# Nanobody recognition of a Cytophagales DNA-binding protein

The target was a DNA-binding protein from Cytophagales, or possibly one domain of it.

Target sequence: MLHLLKKAQTGVRTREDVYTEFKTLVNMSPLELENWLETKTSRTPGQDTCESELVIDKKISRKLIKILLKKKIMLTKGEYECMDTIVNHINQLYNHKPTNDILVSNWRYALMNLGHDPLKVLEN

Starting nanobody: QVQLQESGGGLVQAGGSLRLSCVASGRTFINDPMVWFRQAPGKERKFVAAIDKSYTDYAESVKGRFTISRDNAKNTVHLQMNSLKPEDTAVYYCHSKDFEEGKDYWGKGTQVTVSS

A model of the two together, with the target as the first chain:
């Protein structure tokens, strides 16, 4: 009982909350993301060991494309866990937003590897 | 061969306006970000404004005074500079990032001088 109360106090998200936040944050289409991942620029984040927070496992980016192509009802437990990881990573990257030149930054490129282009939000 | 060419610089009194242009040749850049930087004598090159498709961003020091825009039919980016201050005096450079090849292209720059 006490262990369950401690977990509830940490703010564990439901699958529906994960799905809703994922659909909000992942704003690149499967085609747009596929085209981006083929660029040389998409590979630049994390090439310097001092940029460890910008490292995106390519397996996650490719699994993301598969998730985006699936109907919601076909999503597995493992895919929901991947979506939760992606949402958390996008939110963590926002703690490192550059103060200048966002458009050509490794920060933006790392986010785009997670299916999120911050420029689609900045016009708000 | 990719070339970026700035124009529209000059001498203007404080409070005045200038419109800079950057014409790209050798490739179509409608899918690449375009960025304006400026560099005052003896100082580091600083970000001014950027555009990627319809998205824009500005340095805090120029918000509300400068407007970046893009004419894809002419491969041209503009920087409309209003309410100019002596602190805006610099060489203005345009920059394009080729995402596919990971290359950076720079123009030669255009001088903007704002007198008091």
């Amino acid at each position: 009982m006490l262990h369950l109360l401690k977990k509830a106090q940490t703010g564990v998200r439901t699958r529906e909350d994960v799905y809703t936040e994922f659909k909000t944050l992942v704003n690149m289409s499967p085609l747009e993301l596929e085209n981006w991942l083929e660029t040389k620029t998409s590979r630049t984040p994390g090439q310097d060991t001092c940029e460890s927070e910008l490292v995106i496992d390519k397996k996650i980016s490719r699994k993301l494309i598969k998730i985006l192509l699936k109907k919601k009802i076909m999503l597995t437990k493992g895919e929901y866990e991947c979506m939760d990881t992606i949402v958390n990573h996008i939110n963590q990257l926002y703690n490192h937003k550059p103060t200048n030149d966002i458009l050509v930054s490794n920060w933006r490129y790392a986010l785009m590897n997670l299916g999120h282009d911050p420029l689609k939000v900045l016009e708000n | 061969q990719v070339q970026l060419q700035e124009s529209g610089g000059g001498l203007v009194q404080a409070g005045g306006s200038l419109r800079l242009s950057c014409v790209a040749s050798g490739r179509t850049f409608i899918n690449d970000p375009m960025v304006w930087f400026r560099q005052a004598p003896g100082k580091e090159r600083k970000f001014v404004a950027a555009i990627d498709k319809s998205y824009t961003d500005y340095a805090e020091s120029v918000k509300g005074r400068f407007t970046i825009s893009r004419d894809n039919a002419k491969n041209t980016v503009h920087l409309q500079m209003n309410s100019l201050k002596p602190e805006d005096t610099a060489v203005y450079y345009c920059h394009s990032k080729d995402f596919e090849e990971g290359k950076d292209y720079w123009g030669k720059g255009t001088q903007v001088t704002v007198s008091s």

The site combined helical residues, including W36, K40, T41, R108, Y109, L119, L122 and E123, with a loop spanning T99 to V104. The nanobody's CDR1 and framework initially lay against that loop, CDR2 reached from L103 to E123, and CDR3 met the patch around T41. Numbering is sequential along each chain, rather than following an antibody scheme.

All structures and binding effects were predicted by a computer model, and none was measured. Each variant was made from the current lead, the best design at that point, and compared with it.

## K97→L + E100→Q

K97→L + E100→Q was predicted to impair binding severely. In CDR3, K97 had rested against target V104, while E100 made a backbone hydrogen bond to target K40. The variant had no reliable pose. Glutamine could in principle keep that bond, so the lost charges may have mattered, but neither edit was isolated.

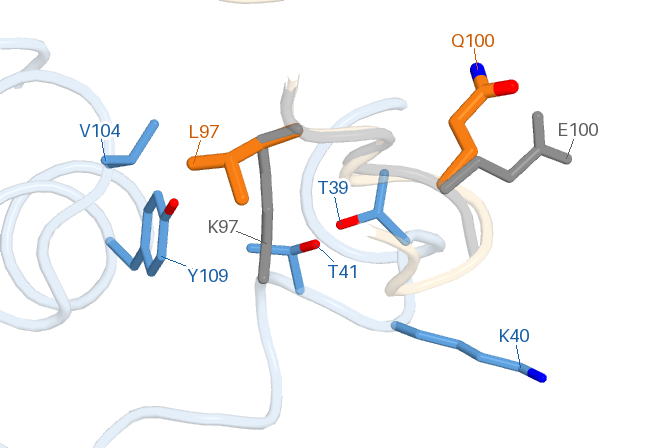
K97→L + E100→Q overlaid on the earlier pose near target K40 and V104, with old side chains gray, new ones orange and target residues blue. Throughout, dashed lines are the polar contacts of just the one model drawn; the text follows the consensus of the predictions, so the two can differ.

## Y55→A + F99→P

Y55→A + F99→P was expected to hurt badly, and no convincing complex emerged. Y55 in CDR2 had touched target L119 and E123. F99 in CDR3 had nestled against target W36, T41 and Y109 and hydrogen-bonded to T41 through its backbone. Both aromatic rings were removed, and proline also lacks a backbone NH.

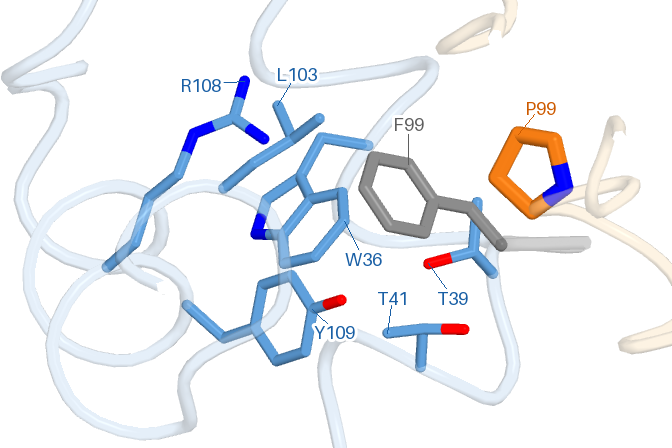
F99→P beside target W36, T41 and Y109.

## S54→R + D57→E

Together, the CDR2 edits S54→R + D57→E were predicted to improve binding. Arginine replaced serine's hydrogen bond to target E123 with a salt bridge. D57 had only grazed the target loop, whereas the longer glutamate lay against N100 and hydrogen-bonded to the backbone of D101 and I102. Extra reach may have helped at either position. This variant became the current lead.

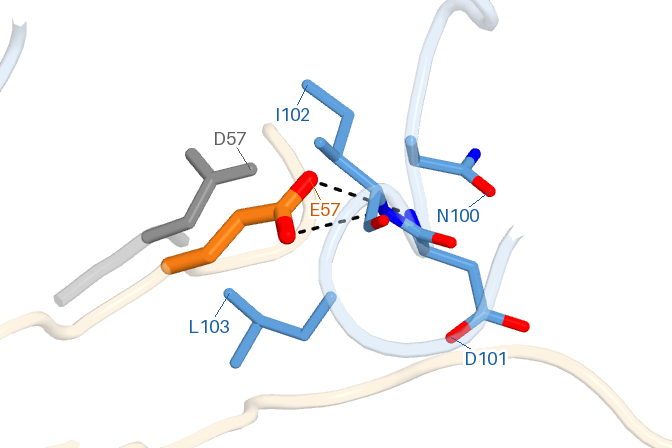
D57→E beside target N100, D101 and I102.

## F99→T

F99→T was expected to hurt binding and left the pose uncertain. Threonine could still offer backbone hydrogen bonds to target T41, but was probably too small to replace the ring against W36 and Y109.

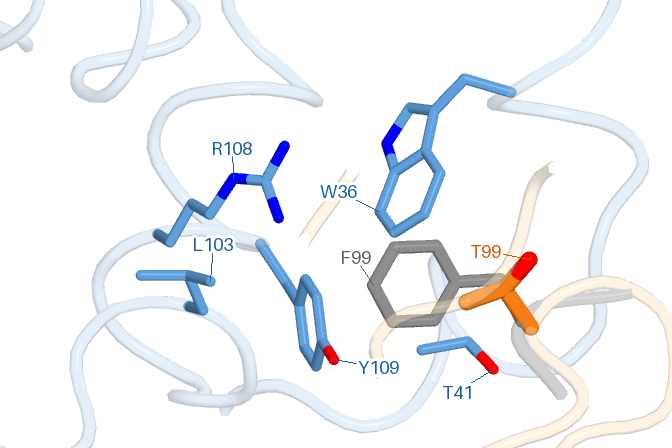
F99→T beside target W36, T41 and Y109.

## D52→N + E101→L

A large loss of binding was predicted for D52→N + E101→L, with no dependable pose. D52 in CDR2 had formed a salt bridge with target R108, and E101 in CDR3 another with target K40. Both charges disappeared at once, so their separate importance remained unclear.

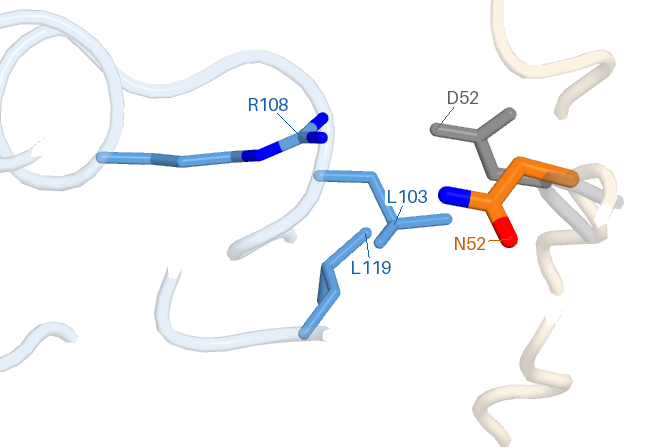
D52→N overlaid on the earlier pose near target L103, R108 and L119.

## Y55→S

Y55→S alone was predicted to impair binding greatly. In the current lead, the tyrosine lay against target L119 and L122. Serine kept a hydroxyl but lacked the size to cover those leucines, which may explain why the model could not place the variant confidently.

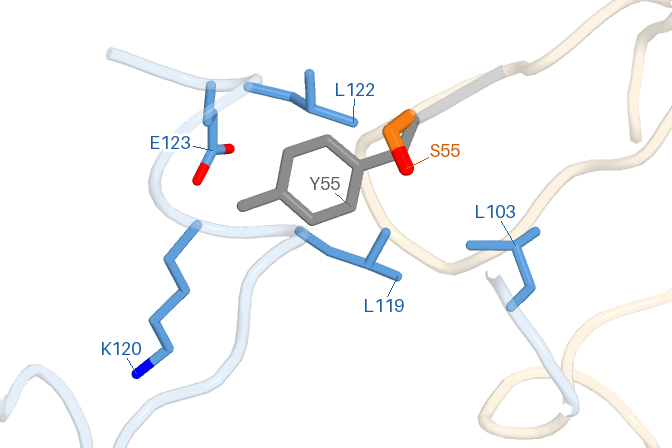
Y55→S overlaid on the earlier pose near target L119 and L122.

## Y55→F + G102→T

Y55→F + G102→T was expected to hurt substantially and yielded no trustworthy pose. Phenylalanine preserved the ring that had met target L119 and L122, losing only the hydroxyl. G102 in CDR3 had brushed target K40 and T41, where threonine might crowd the interface or restrict the backbone. Either edit could have been responsible.

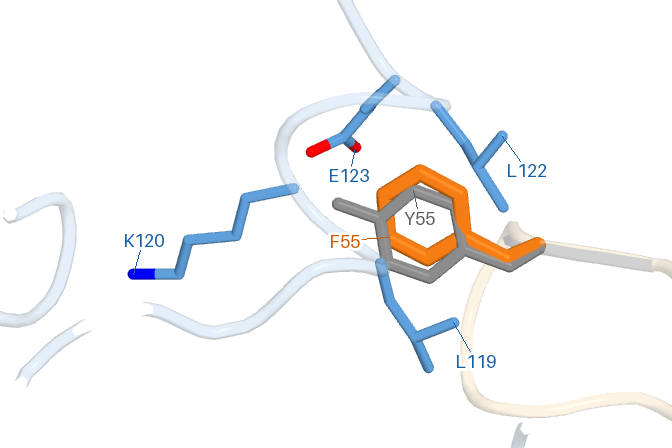
Y55→F overlaid on the earlier pose near target L119 and L122.

## D52→W + R54→S

With D52→W + R54→S, binding was predicted to be impaired. Tryptophan retained contact with target L103 and L119 but could not form the salt bridge to R108. Serine gave up the bridge to target E123, and binder Y55 lost contact with target L122. Added hydrophobic bulk apparently did not offset these losses.

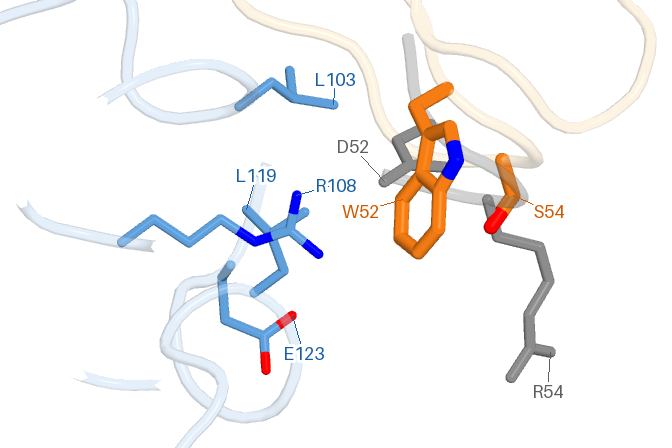
D52→W + R54→S beside target L103, R108, L119 and E123.

## I51→V

I51→V was predicted to leave binding essentially unchanged. Both side chains at this CDR2 position only skimmed target L103, so removing one carbon probably cost little. The current lead kept isoleucine.

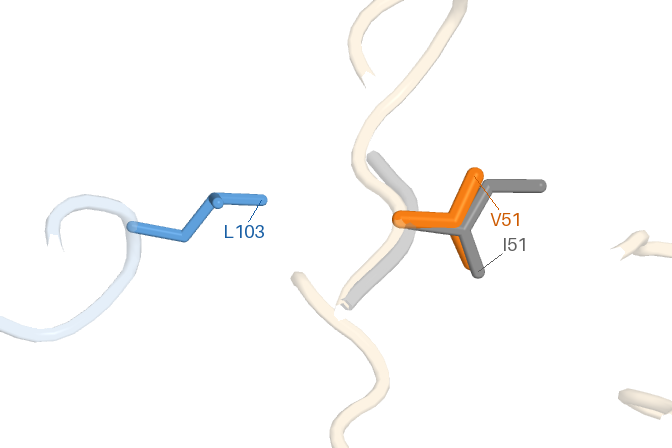
I51→V beside target L103.

## D98→L + E100→P

D98→L + E100→P was expected to hurt severely, and the pose became unreliable. D98 had made only marginal contact with target T41, while the backbone of E100 bonded to target K40. Proline may have disrupted that pairing, although the pair also removed two negative charges from CDR3.

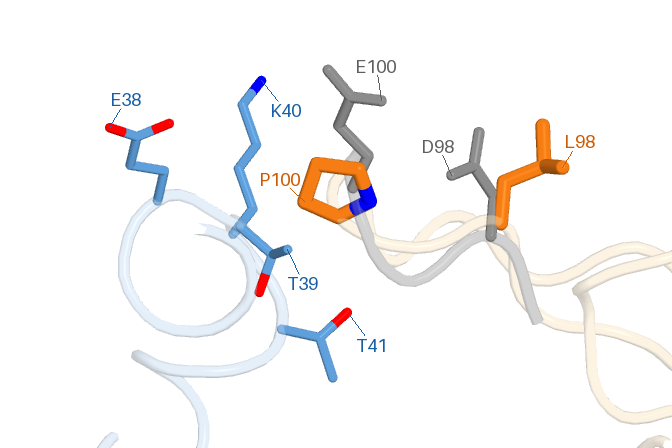
D98→L + E100→P overlaid on the earlier pose near target K40 and T41.

## F99→Q

For F99→Q, the model predicted greatly impaired binding and found no convincing pose. Glutamine is longer than threonine, but its flexible, polar side chain offers no aromatic face to target W36 and Y109. The two single edits together suggested that this patch preferred a hydrophobic ring.

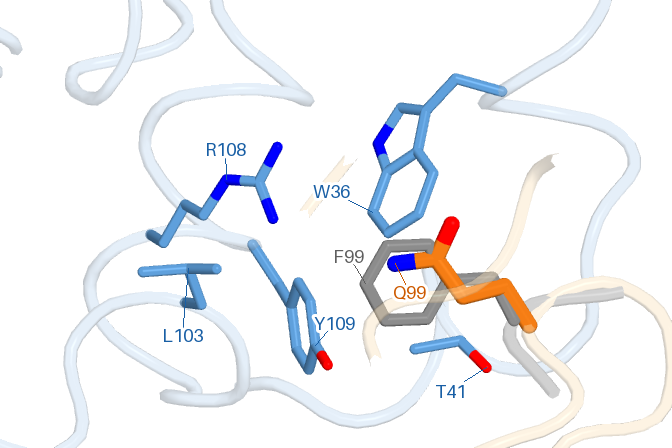
F99→Q beside target W36, T41 and Y109.

## P33→F

P33→F was expected to hurt badly. The compact CDR1 proline had sat against target L103 and V104, and its replacement left no reliable pose. Phenylalanine suits such neighbours chemically, so excess bulk or the loss of proline's backbone constraint was a likelier cause.

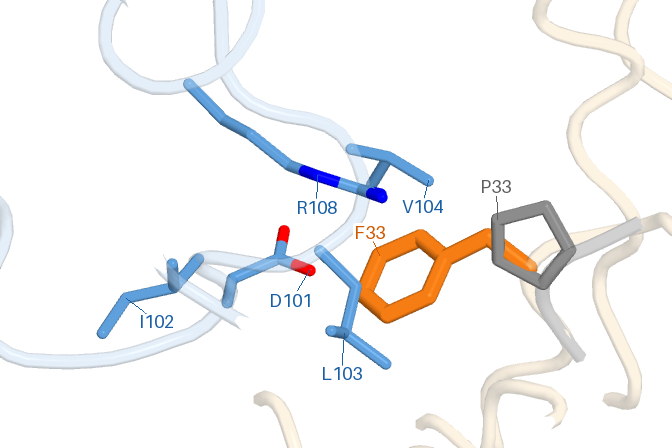
P33→F overlaid on the earlier pose near target L103 and V104.

## D52→V

On its own, D52→V was predicted to impair binding sharply, leaving the complex poorly defined. Valine might have suited target L103 and L119, but it could not pair with R108. This pointed to a need for negative charge between those hydrophobic contacts and the arginine.

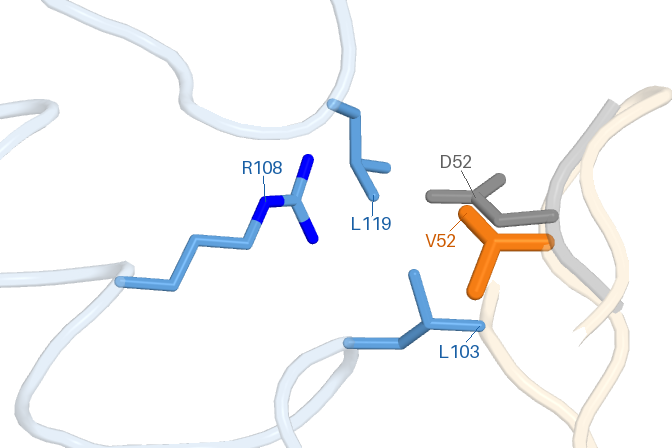
D52→V beside target L103, R108 and L119.

## D52→E

D52→E was expected to help. Glutamate kept the salt bridge to target R108 and the contacts with L103 and L119. Elsewhere, binder A50 lost contact with target L103, and binder R54 lost its bridge to target E123. The contacts therefore did not explain the gain, though a longer acid may have fitted more comfortably. E52 was carried forward in the current lead.

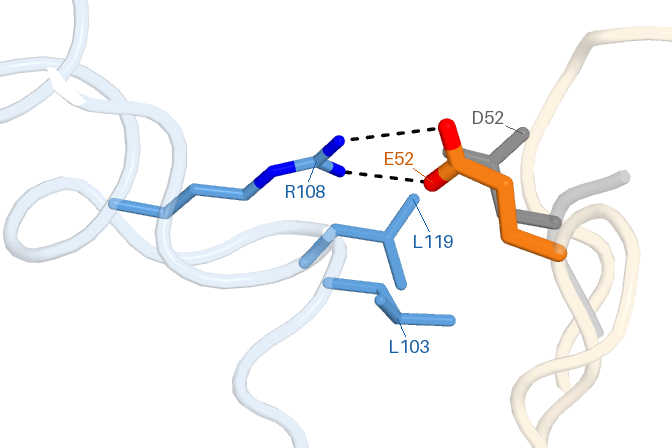
D52→E beside target L103, R108 and L119.

## K97→P + E101→Y

K97→P + E101→Y was predicted to impair binding heavily, with no credible pose. K97 now lay only loosely against target T41, V104 and Y109, while E101 still paired with target K40. Proline could have distorted CDR3, and tyrosine exchanged a charge for bulk, but the effects could not be separated.

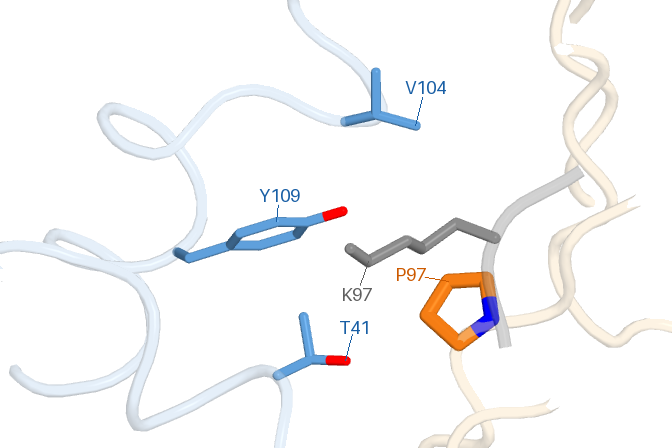
K97→P beside target T41, V104 and Y109.

## K97→F

K97→F was expected to hurt. Unlike the loosely contacting lysine, the ring settled against target W36 and T41, and the pose shifted. Binder V35 and F47 gained contact with target V104, and binder K53 with target E123. However, binder P33 left target L103 and V104, and F47 left target N100. The new contacts seemed to cost more than they returned.

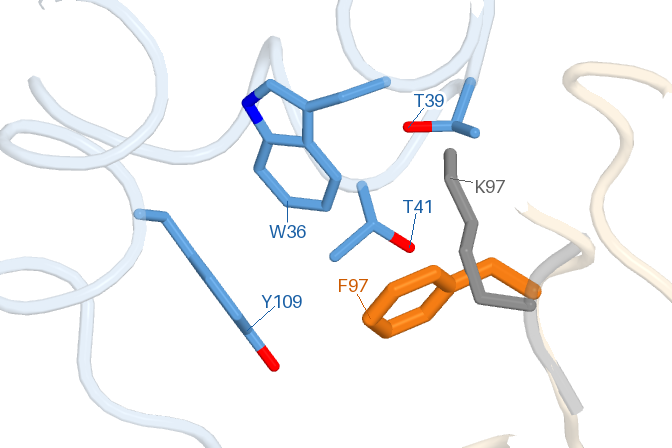
K97→F near target W36 and T41, with the old binder overlaid on the new pose.

## K53→R + E101→S

K53→R + E101→S was predicted to improve binding. In CDR2, lysine had scarcely reached target E123, whereas arginine formed a salt bridge with it and lay against L119. S101 surrendered the bridge to target K40, showing that it was dispensable in this combination. Binder K97 also gained contact with target Y109. The arginine offered a plausible explanation but was not tested alone. Both edits entered the current lead.

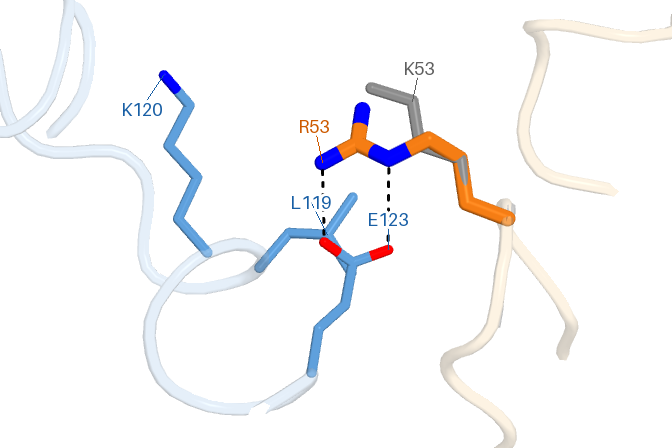
K53→R beside target L119 and E123.

## E52→T + Y55→L

E52→T + Y55→L was expected to hurt greatly, and no dependable pose remained. Threonine removed the charge facing target R108, while leucine replaced the ring that by then spanned target L103, L119 and L122. Earlier variants suggested that either loss could matter.

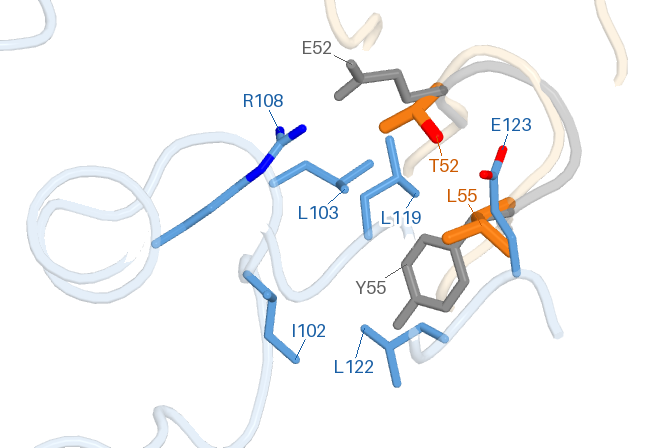
E52→T + Y55→L overlaid on the earlier pose near target L103, R108, L119 and L122.

## The resulting design

The best design overall carried D52→E + K53→R + S54→R + D57→E + E101→S. It was predicted to bind far better than the starting nanobody, although confidence in its interface was only moderate.

Final nanobody: QVQLQESGGGLVQAGGSLRLSCVASGRTFINDPMVWFRQAPGKERKFVAAIERRYTEYAESVKGRFTISRDNAKNTVHLQMNSLKPEDTAVYYCHSKDFESGKDYWGKGTQVTVSS

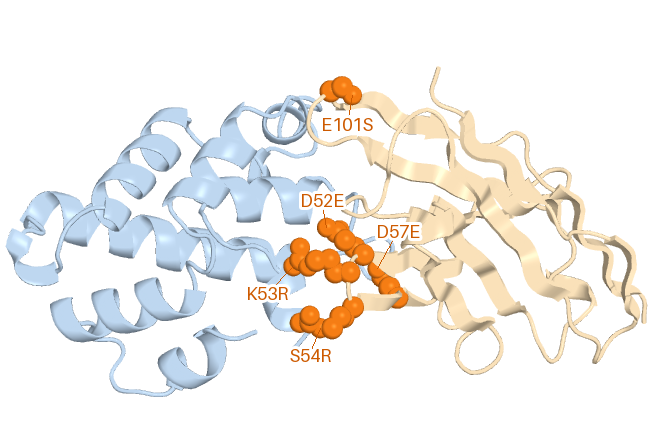
The final complex, with the target pale blue, the binder pale orange and side chains that differ from the start shown as orange spheres.

## What the target wanted from a binder

The predictions favored a compact proline at binder position 33 against target L103 and V104, tyrosine at 55 over L103, L119 and L122, and phenylalanine at 99 against W36, T41 and Y109. The backbone of binder residues 99 and 100 paired with target T41 and K40. Binder F37, F47 and H95 also contacted the target loop but were never varied.

Among charged residues, the clearest preference was for an acid at binder position 52 facing target R108, with glutamate ahead of aspartate. Arginine at 53 pairing with target E123 and glutamate at 57 reaching the target loop backbone were also favored, though each arrived alongside another edit. The initial salt bridges from binder positions 54 and 101 did not survive in the best design.

The predictions argued against neutralizing position 52, replacing the rings at 55 or 99 with small or polar side chains, and adding a bulky ring at 33 or 97. Every variant introducing proline into CDR3 also fared badly, although each included a second edit.